The target is large ribosomal subunit protein uL22.

Target sequence: MSKALLRFVRLSPTKARLIARQIQGMNAELAIASLEFTPNKAARVLSKVVASAVANGSLDAKSALIVSCRVDAGPVLRRSIPRAKGRATAIRKPTSHVFVEVAEGKEMKSSKSHKKNQAEGK

Starting binder sequence: NGEEYAYLMYIYRRLLYIKRELRRAYYKAKGEGKEKAAFRAEVMYHPTKIMIVLTESDMEEVANQ

In silico complex, binder last:
């Protein structure tokens, strides 16, 4: 089992959580590729975090599963937008903390499927 | 913003169609033993699901403005 953490990412926690729910339980290779094809900033960040979790455990993405993908709200960053007459307006930029945990699927899958002639279920 | 809602609804309907087509392609490829093609369809299917969920969220936000 391996994990990766990316903190203080400028992402909306609400949108990132929607994506995190969709990739929960997915094969890591599939999730990384799928997230890269998703035209959304949070999806691209999540793809990188999943890839990092796989790499941190030296896992093969083809056999790794996403056990947990969780997004926590981080601090809200405040920025000033220049306005007329030298005034500035504060804006808020949400941040998120992204946690991904992957498990080695090698022991969970029956790659010895040449034993498939044991009990043929439906 | 009623124009934005209508546009999001248009996108949503197209995403639902694409999702159905990708599911059909996946099923066909898998049934023919075409593992690489099935993987490609599956890779495209999940982004479509994600975008559907995100579009639904945006539609709710716009409807509540």
């Amino acid at each position: 089992m391996s994990k990766a953490l990316l903190r203080f990412v400028r992402l909306s926690p609400t949108k990132a959580r929607l994506i995190a729910r969709q990739i929960q339980g997915m094969n890591a290779e599939l999730a990384i590729a799928s997230l890269e094809f998703t035209p959304n900033k949070a999806a691209r960040v999540l793809s990188k975090v999943v890839a990092s979790a796989v790499a941190n455990g030296s896992l093969d993405a083809k056999s790794a599963l996403i056990v947990s993908c969780r997004v926590d709200a981080g601090p809200v960053l405040r920025r000033s937008i220049p306005r007329a007459k030298g005034r500035a307006t504060a804006i808020r930029k949400p941040t998120s903390h992204v946690f991904v945990e992957v498990a080695e699927g090698k022991e969970m899958k029956s790659s010895k499927s040449h034993k498939k002639n044991q009990a043929e279920g439906k | 913003n009623g124009e934005e809602y209508a546009y999001l609804m248009y996108i949503y309907r197209r995403l639902l169609y694409i999702k159905r087509e990708l599911r059909r392609a996946y099923y066909k490829a898998k049934g023919e033993g075409k593992e690489k093609a099935a993987f490609r369809a599956e890779v495209m299917y999940h982004p479509t699901k994600i975008m559907i969920v995100l579009t639904e969220s945006d539609m709710e936000e716009v409807a509540n403005q």

All structures and binding changes here are computed by a model, not measured.

## Candidate 1

Problem: What do F39H and L54F, both in the binder's second helix, do together?

Solution: Predicted binding is far weaker. In the parent sequence, Phe39 rests against target Glu29 and Leu30, and Leu54 against target Leu18, Ile19 and Asn40. The model cannot place the edited binder reliably. A more polar ring at 39 or extra bulk at 54 could be responsible.

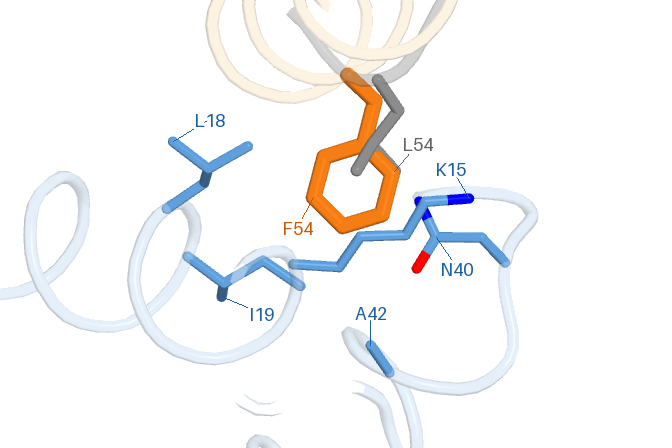
L54F near target Leu18, Ile19 and Asn40, with the old side chain gray, the new one orange and target residues blue. Dashes in these pictures mark polar contacts in a single prediction; the text counts only contacts that most of the models share.

## Candidate 2

Problem: Does V43A, in the second helix, change anything?

Solution: Computed binding is about level. Val43 contacts target Leu30, Ala33 and Phe37 and makes a backbone hydrogen bond to Ser34. Alanine only grazes this patch, a loss that this parent sequence appears to tolerate. Val43 stays.

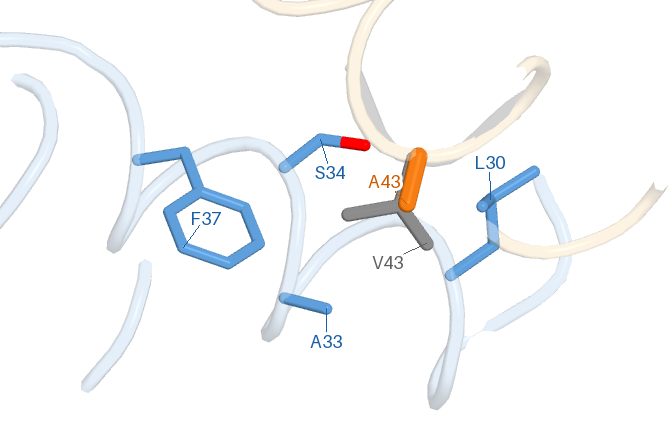
V43A with target Leu30, Ala33, Ser34 and Phe37.

## Candidate 3

Problem: How does K49T, further along that helix, fare?

Solution: Predicted binding hardly moves. Lysine and threonine both just brush target Gln22, suggesting a peripheral position. The edit is dropped.

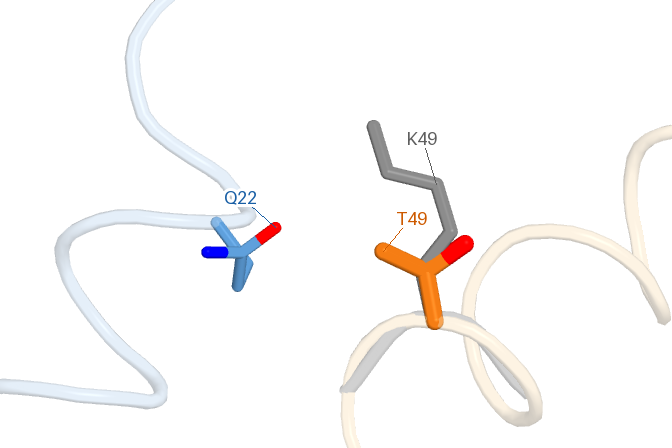
K49T beside target Gln22.

## Candidate 4

Problem: What follows from S57H, late in the second helix?

Solution: Predicted binding is stronger. Ser57 scarcely reaches target Leu18, whereas histidine lies against both Lys15 and Leu18. Its ring probably covers nonpolar surface that serine is too short to reach. S57H enters the parent sequence.

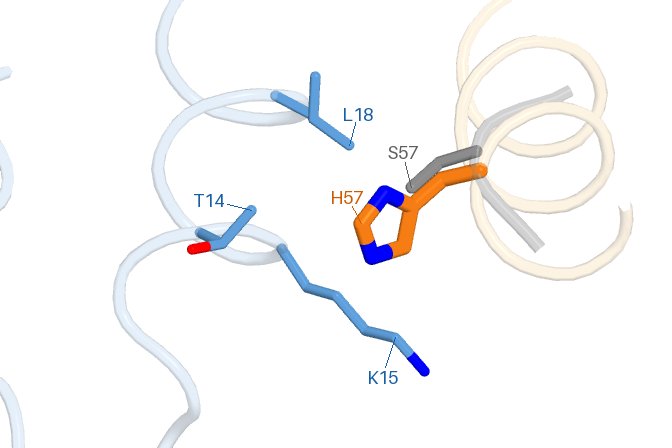
S57H with target Thr14, Lys15 and Leu18.

## Candidate 5

Problem: What happens when K49A and I50V shorten neighboring binder side chains?

Solution: Computed binding goes down sharply. Position 49 still skims target Gln22, and Val50 keeps Ile50's target partners, Ile19, Gln22 and Thr38, so the contacts alone do not explain it. Valine may fill that space less well, but neither edit is tested alone. Both are discarded.

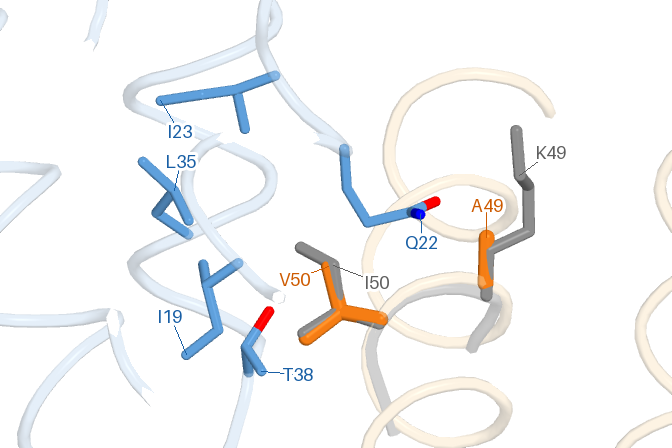
I50V and K49A with target Ile19, Gln22 and Thr38.

## Candidate 6

Problem: How does the binder respond to E42L in its second helix?

Solution: It is more likely to bind, by the model. Both side chains lie against target Leu30, but leucine presumably suits that hydrophobic neighbor better than a charged glutamate does. E42L is carried forward.

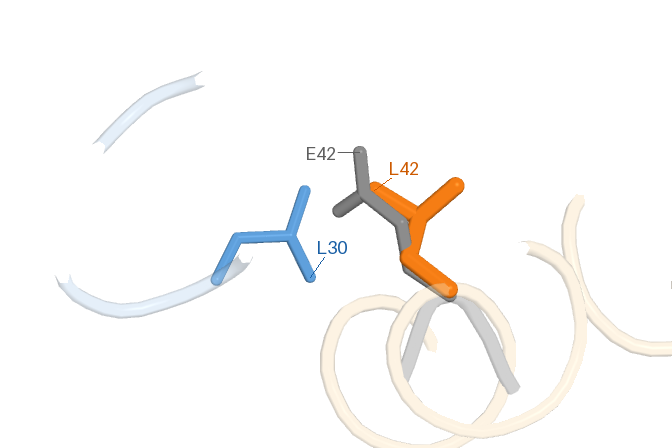
E42L beside target Leu30, with the old binder laid onto the new pose.

## Candidate 7

Problem: Does it matter if L54I swaps a binder leucine for its isomer?

Solution: Yes, predicted binding is weaker. Ile54 keeps target Ile19 and Asn40 but loses Leu18. Isoleucine branches closer to the backbone, which may fit this site less well. Leu54 stays.

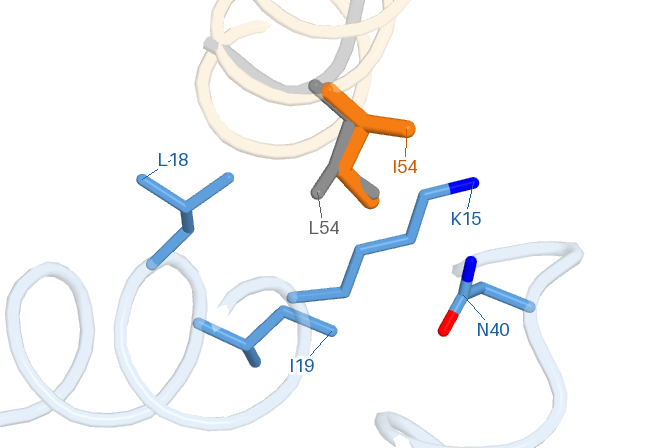
L54I with target Leu18, Ile19 and Asn40.

## Candidate 8

Problem: What is the joint effect of F39L and H57D, far apart on the second helix?

Solution: Computed binding goes down. Leu39 loses target Glu29 and only grazes Leu30, while binder Val43 loses target Ala33. Asp57 keeps target Lys15 and Leu18 and adds a salt bridge to Lys15. Losing either ring might outweigh that charge pair. Neither edit is kept.

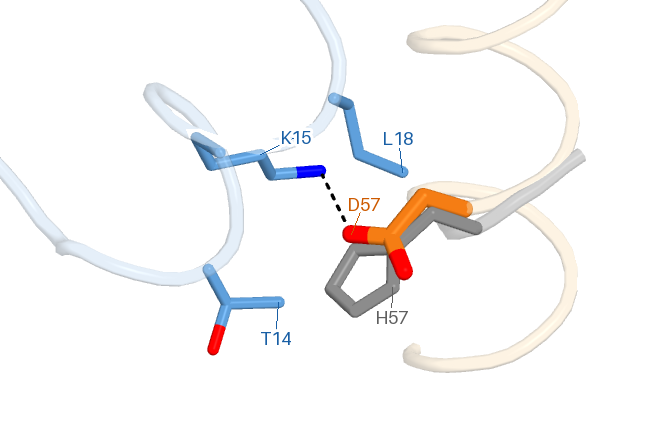
H57D with target Thr14, Lys15 and Leu18.

## Candidate 9

Problem: What comes of pairing H46Y with K49Q in the middle of the second helix?

Solution: Predicted binding is stronger. Tyr46 lies on target Met26 and Leu30, as histidine does, and position 49 remains at the fringe of target Gln22. The larger ring may cover those hydrophobic residues better, though unchanged partners leave the cause open. Both edits join the parent sequence.

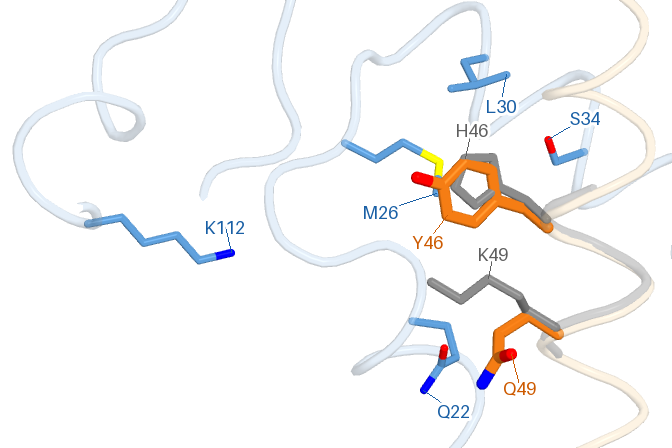
H46Y and K49Q with target Gln22, Met26 and Leu30.

## Candidate 10

Problem: What if M44K accompanies Y46H, which restores the binder's original histidine?

Solution: Computed binding stays about the same. Lys44 gives up methionine's contact with target Phe37, while His46 retains target Met26 and Leu30. This cautions against crediting tyrosine alone for candidate 9. The parent sequence stands.

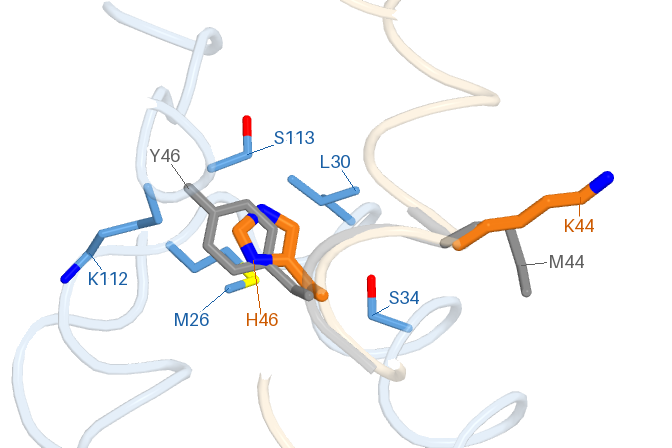
Y46H and M44K with target Met26, Leu30 and Ser34, the old binder laid onto the new pose.

## Candidate 11

Problem: What does V43A do in the current parent sequence?

Solution: The binder is less likely to bind, by the model. Val43 here touches target Ala33 and Phe37, and alanine keeps only Phe37. The same edit is neutral in candidate 2, so the value of valine's bulk seems to depend on the surrounding binder residues. Val43 is retained.

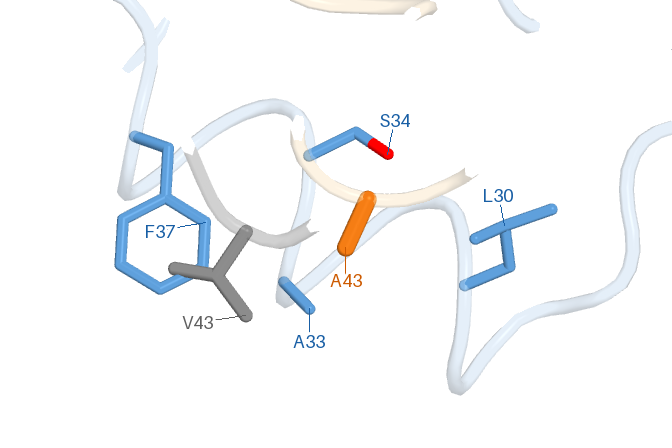
V43A with target Ala33 and Phe37.

## Candidate 12

Problem: How do Y12R in the first helix and P47A in the second play out?

Solution: Computed binding goes up. Neither residue at 12 holds a lasting target contact. Ala47 keeps proline's contacts with target Phe37 and Thr38 but loses Ser34, and binder Leu54 loses target Leu18. These losses do not explain the gain. Alanine may steady the helix by restoring the backbone hydrogen bond that proline cannot donate, but Arg12 could also contribute. Both edits are adopted.

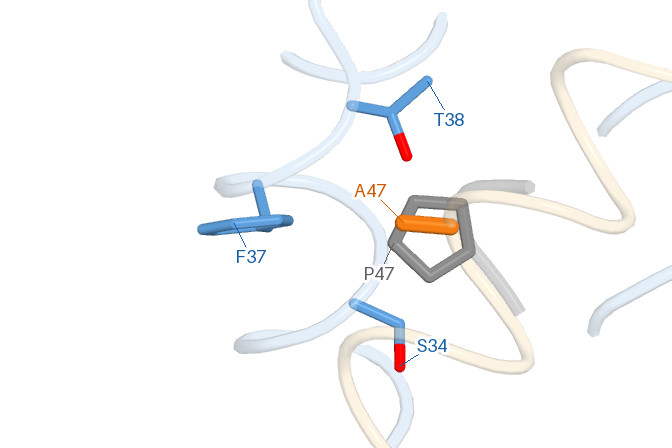
P47A with target Ser34, Phe37 and Thr38.

## Candidate 13

Problem: What does R23K, which keeps a positive charge in the first helix, do?

Solution: Predicted binding is essentially unchanged. Arg23 touches Glu120 in the target's tail, while lysine finds no stable partner, so that contact seems to add little. Arg23 stays.

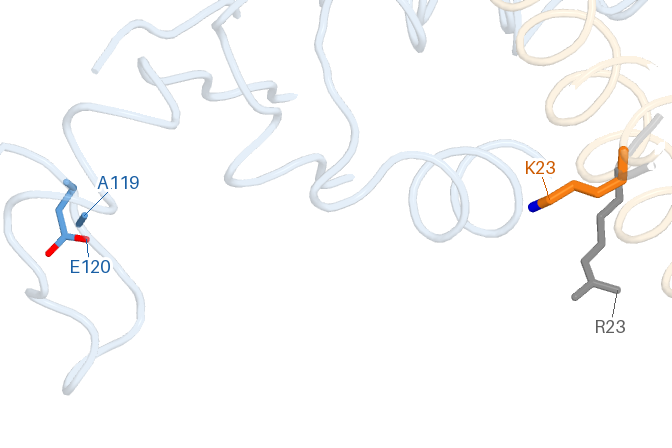
R23K near target Ala119 and Glu120.

## Candidate 14

Problem: How does Y45I, removing a ring from the second helix, turn out?

Solution: Computed binding holds roughly steady. Tyr45 rests on target Ala119, and isoleucine loses that contact at no apparent cost. The edit is not adopted.

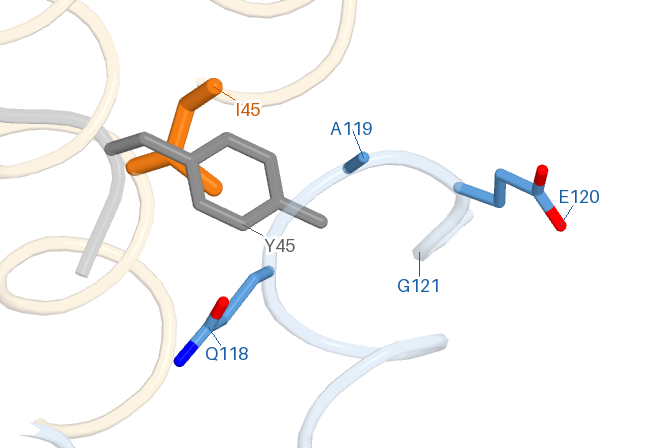
Y45I near target Ala119 and Glu120.

## Candidate 15

Problem: And Y45H, which puts a smaller ring there?

Solution: The binder is about as likely to bind, by the model. Histidine also lets go of target Ala119, again suggesting a dispensable contact. Tyr45 remains.

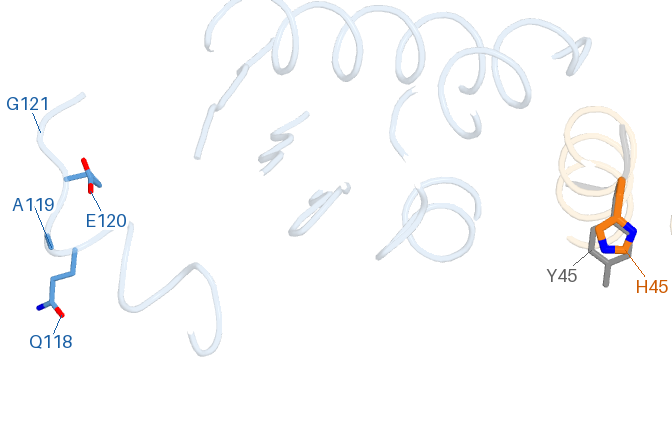
Y45H near target Ala119 and Glu120.

## Candidate 16

Problem: What is the effect of L16I in the first helix?

Solution: Little changes in predicted binding. Neither side chain touches the target consistently, which probably explains the indifference. Leu16 is kept.

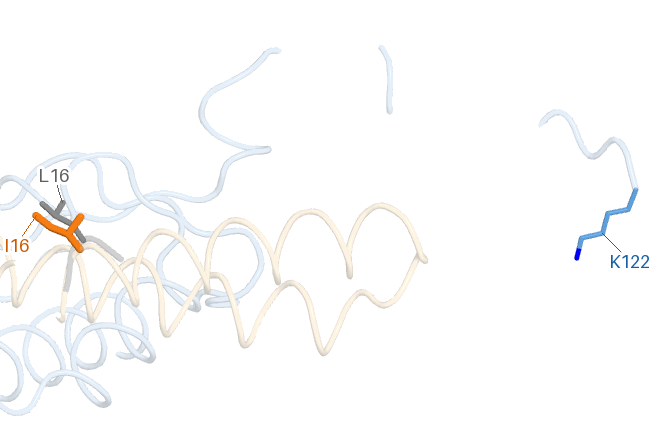
L16I with target Lys122.

## Candidate 17

Problem: What happens when R23L removes a charge from the first helix?

Solution: Computed binding is much the same. Leucine loses arginine's contact with target Glu120, so neither the contact nor the charge appears necessary. The parent sequence is unchanged.

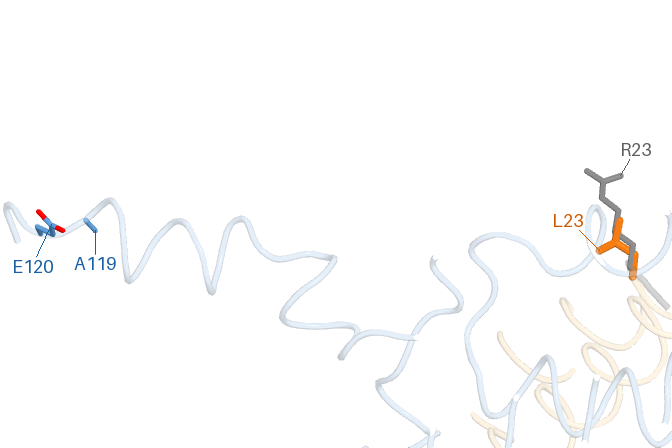
R23L near target Ala119 and Glu120.

## Candidate 18

Problem: How does L54Q, a polar substitution in the second helix, fare?

Solution: Predicted binding is weaker. Gln54 trades leucine's packing against target Ile19 and Asn40 for a hydrogen bond to Asn40. Binder Ala47 and Met51 also lose target Thr38, and binder His57 loses target Lys15. The new bond apparently cannot replace a well-fitting hydrophobic side chain, and Leu54 stays.

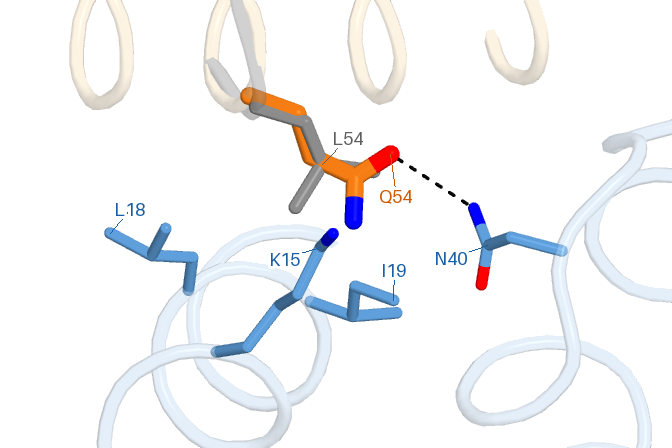
L54Q with target Lys15, Leu18, Ile19 and Asn40.

## What the predictions favor

The best design is candidate 12, which carries Y12R, E42L, H46Y, P47A, K49Q and S57H. Its predicted binding is far stronger than that of the starting binder, and its interface is modelled with confidence.

Final binder sequence: NGEEYAYLMYIRRRLLYIKRELRRAYYKAKGEGKEKAAFRALVMYYATQIMIVLTEHDMEEVANQ

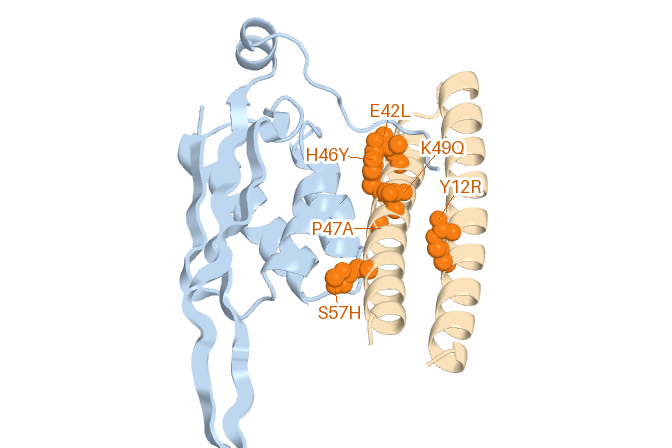
The final complex, with the target pale blue, the binder pale orange and side chains that differ from the start as orange spheres.

The predictions favor a largely hydrophobic face on the binder's second helix. Around target Met26, Leu30, Ala33 and Phe37, they prefer leucine to glutamate at binder position 42 and, in the later parent sequence, valine to alanine at 43. Phe39 is worth keeping, although it is only replaced alongside other edits. Either tyrosine or histidine appears workable at 46, and alanine at 47 is favored in combination with Arg12.

Further along, binder Ile50 meets target Ile19, Gln22 and Thr38, with binder Met51 and Val53 making untested contacts nearby. Position 54 favors leucine against target Ile19 and Asn40, apparently for both its shape and its nonpolar character. Histidine is preferred to serine at 57, where it covers target Lys15 and Leu18, and binder Asp58 forms a salt bridge to that lysine.

The predictions argue against isoleucine or glutamine at 54, and against the pairs F39H with L54F, K49A with I50V, and F39L with H57D. A new hydrogen bond or salt bridge is no assurance of stronger predicted binding when packing is lost with it. Binder positions 16, 23, 45 and 49 tolerate the single edits tried, and contacts with the target's tail seem to offer little.